# Tuning an antibody Fv against tellurite resistance protein TerB

The starting design is an antibody Fv that sits across several helices and an acidic loop of tellurite resistance protein TerB. All structures and binding outcomes here come from computation, not from experiments.

Target sequence: MEDTDLVASLIPAIEQQLESPETPFVKKTYERLMKDEETDEEDVLYMMAICLADESNRMFIDKRDFDIARYKELLDALPEIPQG

Starting design: VH: EVQLLESGGGLVQPGGSLRLSCAASGFTFSNFKMSWVRQAPGKGLEWVSSIAKIFGEIYYADSVKGRFTISRDNSKNTLYLQMNSLRAEDTAVYYCARRPGYSTSGEGSTDVWGQGTTVTVSS VL: QAVLTQPASLSASPGASASLTCTLRSGSRRRIRSVYWYQQKPGSPPQYLLRYFTDFYKQQGSGVPSRFSGSKDASANAGILLISGLQSEDEADYYCMIVRNNKGVFGGGTKLTVL

In silico complex, binder last:
């Protein structure tokens, strides 16, 4: 039994968002990061999952709806990872 | 059990062609980036090509670009490498590899390599 | 042009620790991000050991003992594989790999001898 990585468990959601017409900015972020000279696709997906986890956690802590604008801002700042 | 099995290697003359296959089992093939890695006799590892799981983006080593074509058939759980215009320096054991991901336990926690298939390019 | 340099060989005693380095020399000032480590024994395919990005974002390969660990030396722009409690079965070739421009780059390998 291996330790569960809660951020990694959100990678399937990132993959769904990459194909969704509802979240075109997610695909744009992926494409931007994949052009980075030091790119590793799995690290790109992981960093994006960190952003999703951050906003999802804030939604629960602050008892509010998911903030798409904040999620997009976190993604736009990558590869700078949110501090949580 | 996660397994990768390469086939299609053999002896070929310079300028010839071979098609390698890698049959995958024991995991959800479409969820993983796949790669070909080769090792010339007595030498180190050399990455050859990869195909991404997201949008199927394809990348090649400069030494093979224009001559080799990677593809995957998710319905058959099979990765391919079409090798054209083969040269003596392409002589190697060719490994199929599933790249490790950050995925949840069991499926994505490890890289898997096949046993390799030998390609010999000699006149 | 990115070049991953590994020492050609390293020897260490059973029970000791071995520190294998993987240094990136690049024409740009880019820093190593993820470093992948592989073990290869004679006549066998390589086996994935681990990936190290940061202390908080790292991955141990399935079935790989915890005595194998990764780190980075930022001042040297190097990845490090630490093997503690060396056993005779750890005698093998060790390769590092990074991704640059969406392409894999392997180091030349280190032959670890356990004496």
């Amino acid at each position: 039994m291996e330790d569960t990585d809660l951020v990694a468990s959100l990678i399937p959601a990132i993959e769904q968002q990459l194909e969704s017409p509802e979240t075109p900015f997610v695909k744009k972020t992926y494409e931007r990061l994949m052009k980075d000279e030091e790119t590793d696709e799995e690290d790109v997906l992981y960093m994006m999952a960190i952003c999703l986890a951050d906003e999802s956690n804030r939604m629960f802590i602050d008892k509010r709806d998911f903030d798409i604008a904040r999620y997009k801002e976190l993604l736009d700042a990558l590869p700078e990872i949110p501090q949580g | 059990e996660v397994q990768l099995l390469e086939s299609g290697g053999g002896l070929v003359q310079p300028g010839g062609s071979l098609r390698l296959s890698c049959a995958a089992s024991g995991f959800t093939f479409s969820n993983f980036k796949m790669s070909w890695v080769r090792q010339a006799p007595g030498k180190g590892l050399e990455w050859v090509s990869s195909i991404a799981k997201i949008f199927g983006e394809i990348y090649y080593a400069d030494s093979v670009k224009g001559r080799f074509t990677i593809s995957r058939d998710n319905s058959k759980n099979t990765l391919y490498l079409q090798m054209n215009s083969l040269r003596a320096e392409d002589t190697a054991v060719y490994y199929c590899a599933r790249r490790p991901g950050y995925s949840t336990s069991g499926e994505g926690s490890t890289d898997v390599w096949g046993q390799g298939t030998t390609v010999t390019v000699s006149s | 042009q990115a070049v991953l340099t590994q020492p050609a060989s390293l020897s260490a005693s059973p029970g000791a620790s071995a520190s294998l380095t993987c240094t990136l020399r690049s024409g740009s000032r880019r820093r190593i991000r993820s470093v992948y480590w592989y073990q290869q024994k004679p006549g066998s395919p390589p086996q994935y050991l681990l990936r190290y990005f940061t202390d908080f974002y790292k991955q141990q390969g399935s079935g790989v003992p915890s005595r194998f660990s990764g780190s980075k030396d930022a001042s040297a722009n190097a990845g490090i594989l630490l093997i503690s409690g060396l056993q005779s079965e750890d005698e093998a070739d060790y390769y590092c790999m990074i991704v640059r421009n969406n392409k894999g780059v392997f180091g030349g390998g280190t032959k670890l001898t356990v004496l």

Numbering is sequential along each chain. Binder residues carry a VH or VL label, and unlabelled residues belong to the target.

Much of the interface pairs opposite charges. VH Lys53 forms salt bridges with Glu15 and Glu42, VH Arg99 with Asp40, and VL Arg51 with Asp43. VL Arg33 and VL Arg100 engage the loop from Asp36 to Glu38. The main hydrophobic contacts come from VH Ile54 and VH Phe55 around Tyr30, and from VH Tyr102 and VL Tyr57 around Tyr46.

Each trial is made from, and compared with, the best design so far, called the parent.

## Trial 1: VL F53W

VL F53W leaves predicted binding about the same, so the parent stays. In CDR-L2, VL Phe53 has no consistent target contact, whereas tryptophan reaches Met47. VL Arg30 also settles against Glu37, but the extra packing brings no evident benefit.

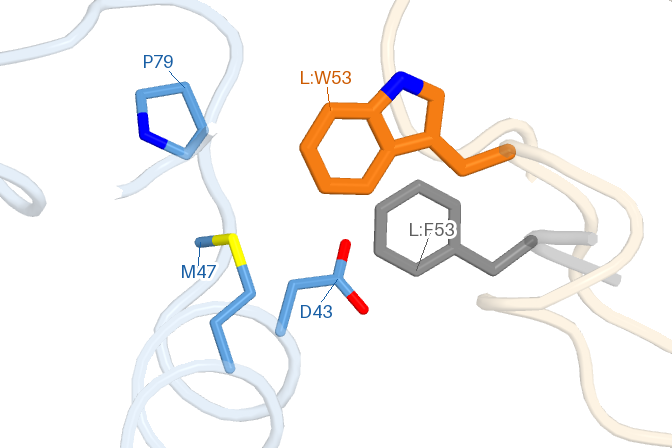
VL F53W near Asp43, Met47 and Pro79, with the old side chain in gray, the new one in orange and target residues in blue. These views use one predicted model apiece and draw its polar contacts as dashes; the text counts only contacts that most of the models share.

## Trial 2: VL R29G

Predicted binding is essentially unchanged by VL R29G, which is not kept. Neither arginine nor glycine holds a contact with the target from this CDR-L1 position. Even against an acidic surface, this unpaired positive charge appears dispensable.

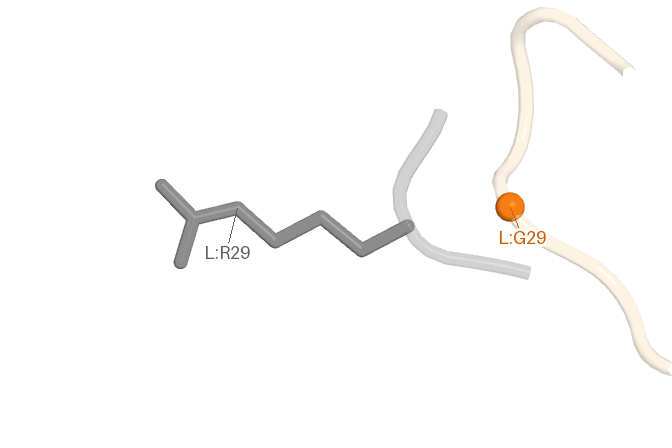
VL R29G, with no target residue near enough to show.

## Trial 3: VL Y57I

VL Y57I is predicted to strengthen binding greatly, and the variant becomes the parent. Isoleucine lies against Tyr46 and Ile50, just as the CDR-L2 tyrosine does. Elsewhere, VH Tyr102 gains a backbone hydrogen bond to Glu42, and VL Arg100 loses its salt bridge to Glu37.

Since the local partners are the same, shape is a plausible explanation. A compact, branched side chain may fit this hydrophobic helix face better than a broad ring.

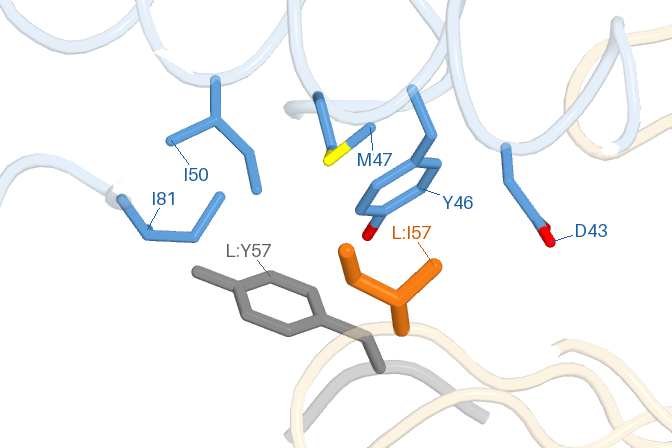
VL Y57I beside Asp43, Tyr46, Met47, Ile50 and Ile81.

## Trial 4: VL I57F

With VL I57F, the design is expected to be a much weaker binder, so isoleucine stays. Phenylalanine keeps the contact with Tyr46 but loses Ile50. Both aromatics fare far worse than isoleucine, which suggests that the trouble with tyrosine is its ring rather than its hydroxyl.

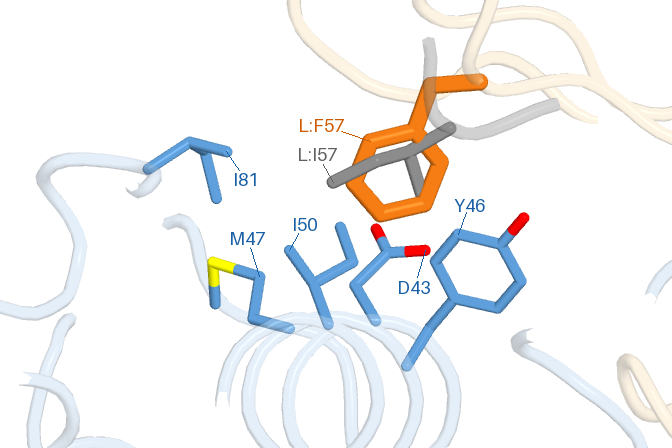
VL I57F beside Asp43, Tyr46, Met47, Ile50 and Ile81.

## Trial 5: VH Y102M

VH Y102M is a predicted loss and is dropped. In CDR-H3, methionine preserves the packing against Glu42 and Tyr46 and the backbone hydrogen bond to Glu42. It gives up both the packing and the hydrogen bond with Asp43. Tyrosine probably suits this spot because it offers a ring for packing and a hydroxyl for the carboxylate.

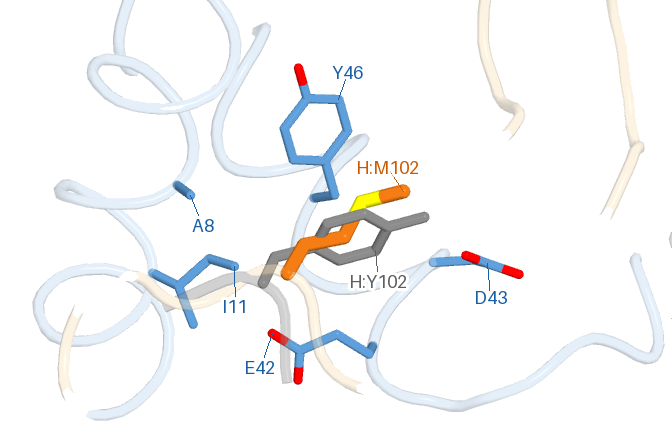
VH Y102M with Ala8, Ile11, Glu42, Asp43 and Tyr46.

## Trial 6: VH P100K and VL F56I

Together, VH P100K and VL F56I make a poorer predicted binder, and neither is kept. VH Pro100 in CDR-H3 only grazes Glu42, while lysine forms a salt bridge with it. At VL position 56, both side chains merely brush Tyr46.

Glu42 also gains bonds to VH Arg99 and VL Tyr36, but loses its salt bridge with VH Lys53 and the backbone hydrogen bond from VH Tyr102. The new charge pair may cost more in rearrangement than it returns, though the effects of the two changes cannot be separated.

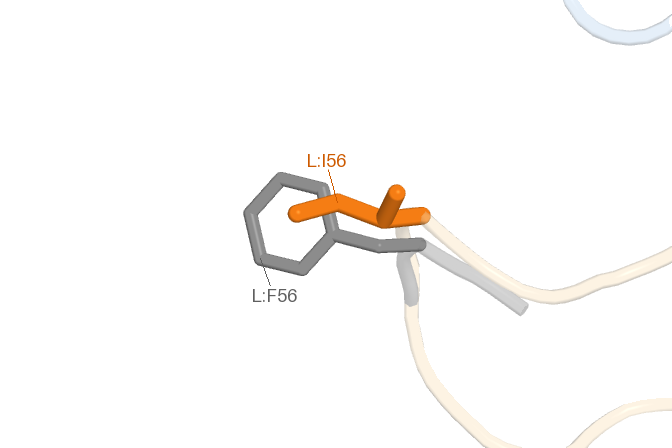
VL F56I, with no target residue close enough to appear.

## Trial 7: VH I54V

VH I54V makes little difference to predicted binding, and the parent stands. In CDR-H2, VH Ile54 rests against Glu15, Leu18, Tyr30 and Leu45. The shorter valine lets go of Glu15, keeps the other three and adds a backbone hydrogen bond to Glu41, apparently an even trade.

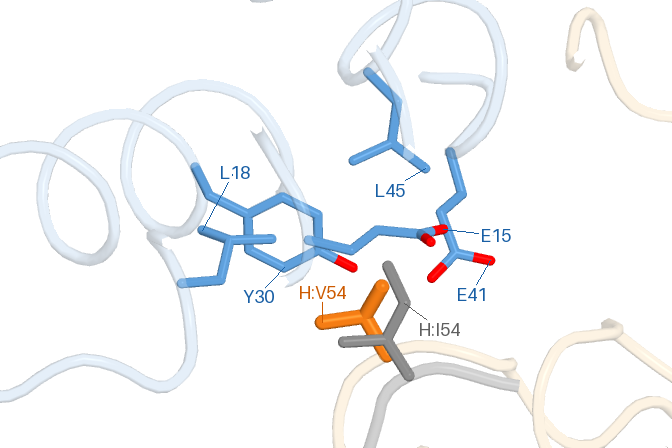
VH I54V among Glu15, Leu18, Tyr30, Glu41 and Leu45.

## Trial 8: VH P100M

VH P100M is predicted to weaken binding sharply and is discarded. Methionine, like proline, makes only marginal contact with Glu42. Nearby, however, VH Tyr102 loses its packing and backbone hydrogen bond with Glu42, and meets Ala8 and Ile11 instead.

Both variants that replace this proline lose that hydrogen bond. Proline restricts the backbone, so its likely role is to hold CDR-H3 in shape.

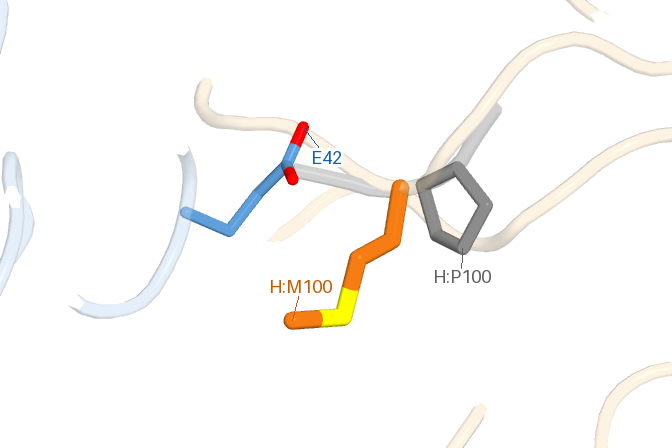
VH P100M next to Glu42.

## Trial 9: VL S34R

VL S34R gives a poorer predicted binder, so serine remains. Its hydrogen bond from CDR-L1 to Asp43 is replaced by a salt bridge and packing with the same residue. Meanwhile, VH Tyr102 loses its backbone hydrogen bond to Glu42, and VL Arg30 shifts from Glu38 to Glu37. The charge is complementary, but arginine may be too bulky for a gap that serine already spans.

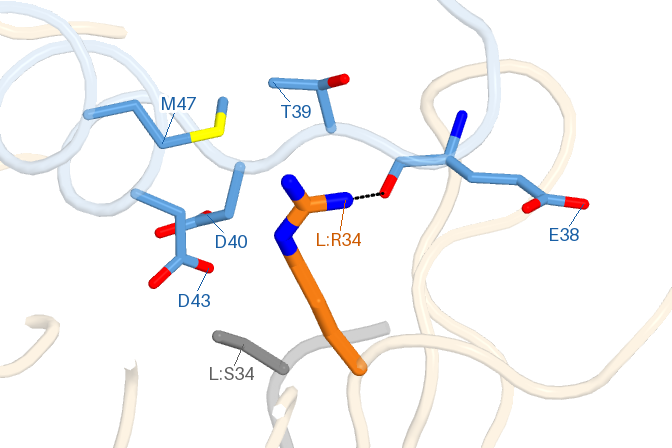
VL S34R with Glu38, Thr39, Asp40, Asp43 and Met47.

## Trial 10: VH I54L

VH I54L is predicted to be roughly neutral and is not carried forward. Leucine retains the contact with Glu15 but not those with Leu18, Tyr30 or Leu45. The contacts do not explain why losing so much packing costs so little.

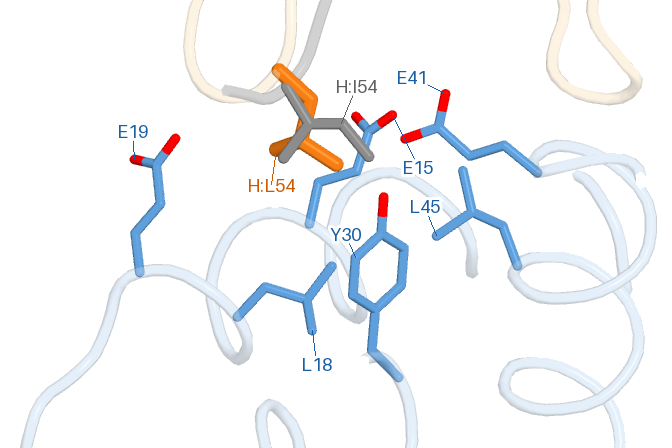
VH I54L among Glu15, Leu18, Glu19, Tyr30, Glu41 and Leu45.

## Trial 11: VH I54Y

The VH I54Y variant is expected to be a weaker binder and is set aside. Tyrosine lies against Glu15 and hydrogen bonds to it, leaving Leu18, Tyr30 and Leu45. Leucine loses the same contacts without penalty, so the likelier cause is the size or polarity of the phenol ring.

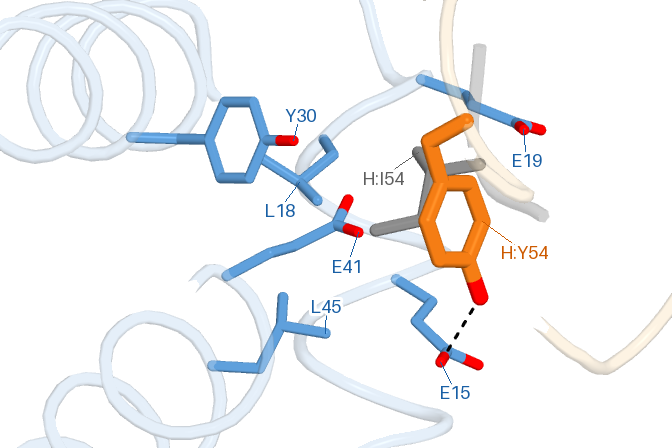
VH I54Y among Glu15, Leu18, Glu19, Tyr30, Glu41 and Leu45.

## Trial 12: VH G101S and VL F53L

Combining VH G101S with VL F53L yields a predicted gain, and both enter the parent. VH Gly101 hardly reaches Glu42, whereas serine hydrogen bonds to it. VL Phe53, which in the parent leans on Asp43, gives way to a leucine that does the same. VH Tyr102 stops packing against Asp43.

A small hydroxyl donor suits a carboxylate, making the new bond an attractive explanation, but neither change is tested alone.

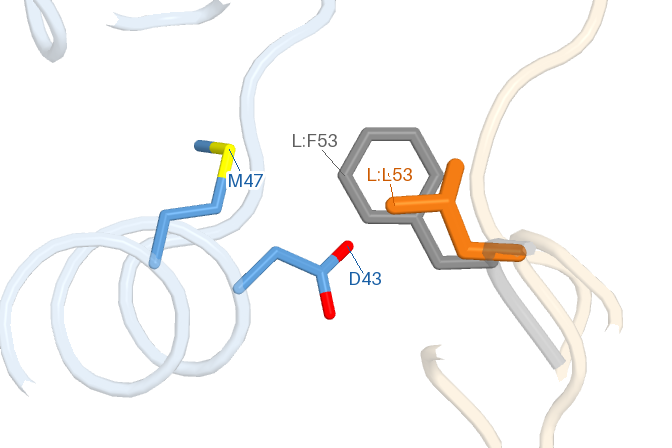
VL F53L near Asp43 and Met47.

## Trial 13: VH A52L

Predicted binding holds level with VH A52L, so alanine stays. The larger CDR-H2 side chain turns a glancing contact with Glu41 into real packing. A hydrocarbon offers nothing to the glutamate's charge, which may be why it adds so little.

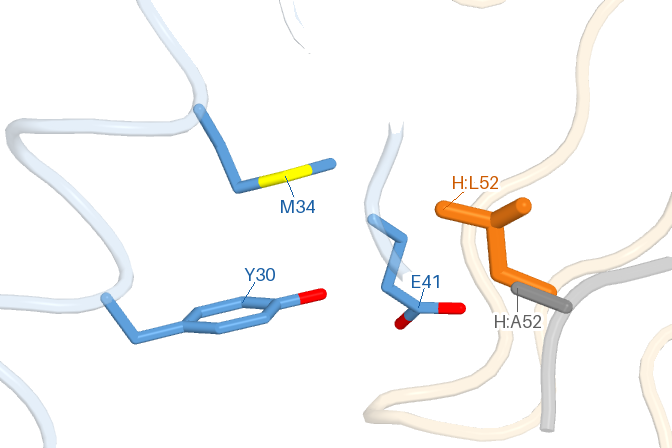
VH A52L with Tyr30, Met34 and Glu41.

## Trial 14: VH I54V

On the current parent, VH I54V again has no clear effect on predicted binding and is not adopted. Here isoleucine contacts Glu15, Leu18 and Leu45, while valine rests against Glu41 instead. The position seems to accept modest aliphatic side chains without needing fixed partners.

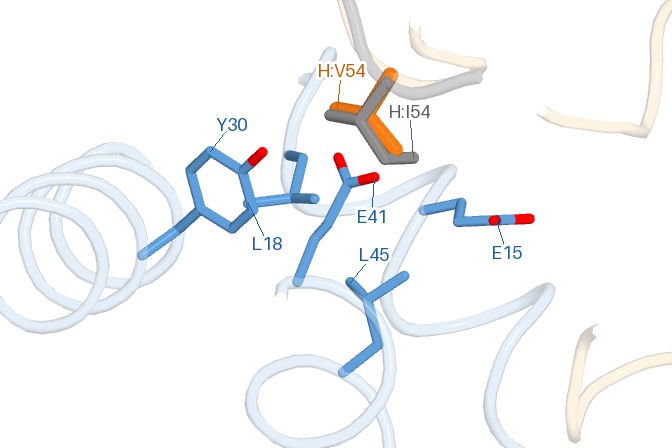
VH I54V with Glu15, Leu18, Tyr30, Glu41 and Leu45.

## Trial 15: VH S103K

VH S103K is predicted to strengthen binding and is kept. Serine in CDR-H3 only skims Ala8 and Ile11. Lysine extends along Ile11 and Glu15 and forms a salt bridge with the latter, with no contacts lost elsewhere. It probably suits this mixed surface because its methylene groups can cover the isoleucine while its amine meets the acid.

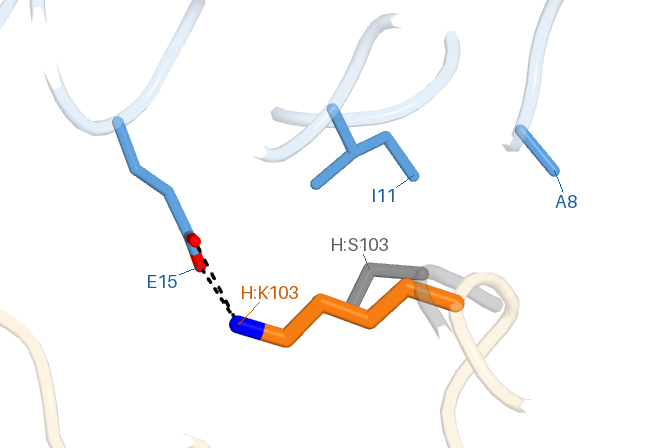
VH S103K beside Ala8, Ile11 and Glu15.

## The resulting design: VH G101S and S103K, VL F53L and Y57I

The best design overall carries these four changes. It is a far better predicted binder than the starting Fv, and its interface is modelled with confidence.

Final design: VH: EVQLLESGGGLVQPGGSLRLSCAASGFTFSNFKMSWVRQAPGKGLEWVSSIAKIFGEIYYADSVKGRFTISRDNSKNTLYLQMNSLRAEDTAVYYCARRPSYKTSGEGSTDVWGQGTTVTVSS VL: QAVLTQPASLSASPGASASLTCTLRSGSRRRIRSVYWYQQKPGSPPQYLLRYLTDFIKQQGSGVPSRFSGSKDASANAGILLISGLQSEDEADYYCMIVRNNKGVFGGGTKLTVL

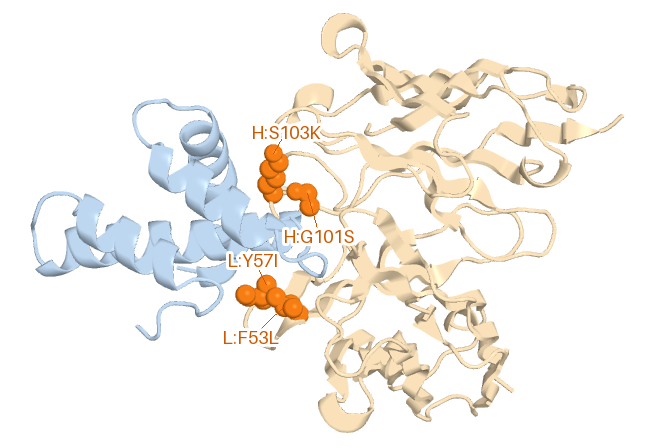
The whole final complex, with the target in pale blue, the binder in pale orange and side chains that differ from the start as orange spheres.

## What TerB wants from a binder

The predictions favor a branched aliphatic side chain at VL position 57, where isoleucine meets Tyr46, Met47 and Ile50. In CDR-H3, they favor VH Pro100, probably for loop shape, VH Tyr102 for packing and hydrogen bonding, and VH Lys103 to reach Ile11 and Glu15. VH Ser101 and VL Leu53 are favored as a pair.

Around this core, the model places positive charges on the acids: VH Lys53 on Glu15, VL Arg51 on Glu42, VL Arg33 on Asp36, and VL Arg30 and VL Arg100 on Glu38. VL Ser34 and VL Tyr36 hydrogen bond to Asp43 and Asp40, respectively. VH Phe55 covers Lys27 and Tyr30, and VH position 54 accepts isoleucine, valine or leucine.

The predictions disfavor the aromatics tried at VL position 57, tyrosine at VH position 54, methionine at VH position 102, and replacing VH Pro100. They also argue against adding positive charge wherever an acid is near, as with arginine at VL position 34. A new salt bridge is favored where it leaves the surrounding contacts intact.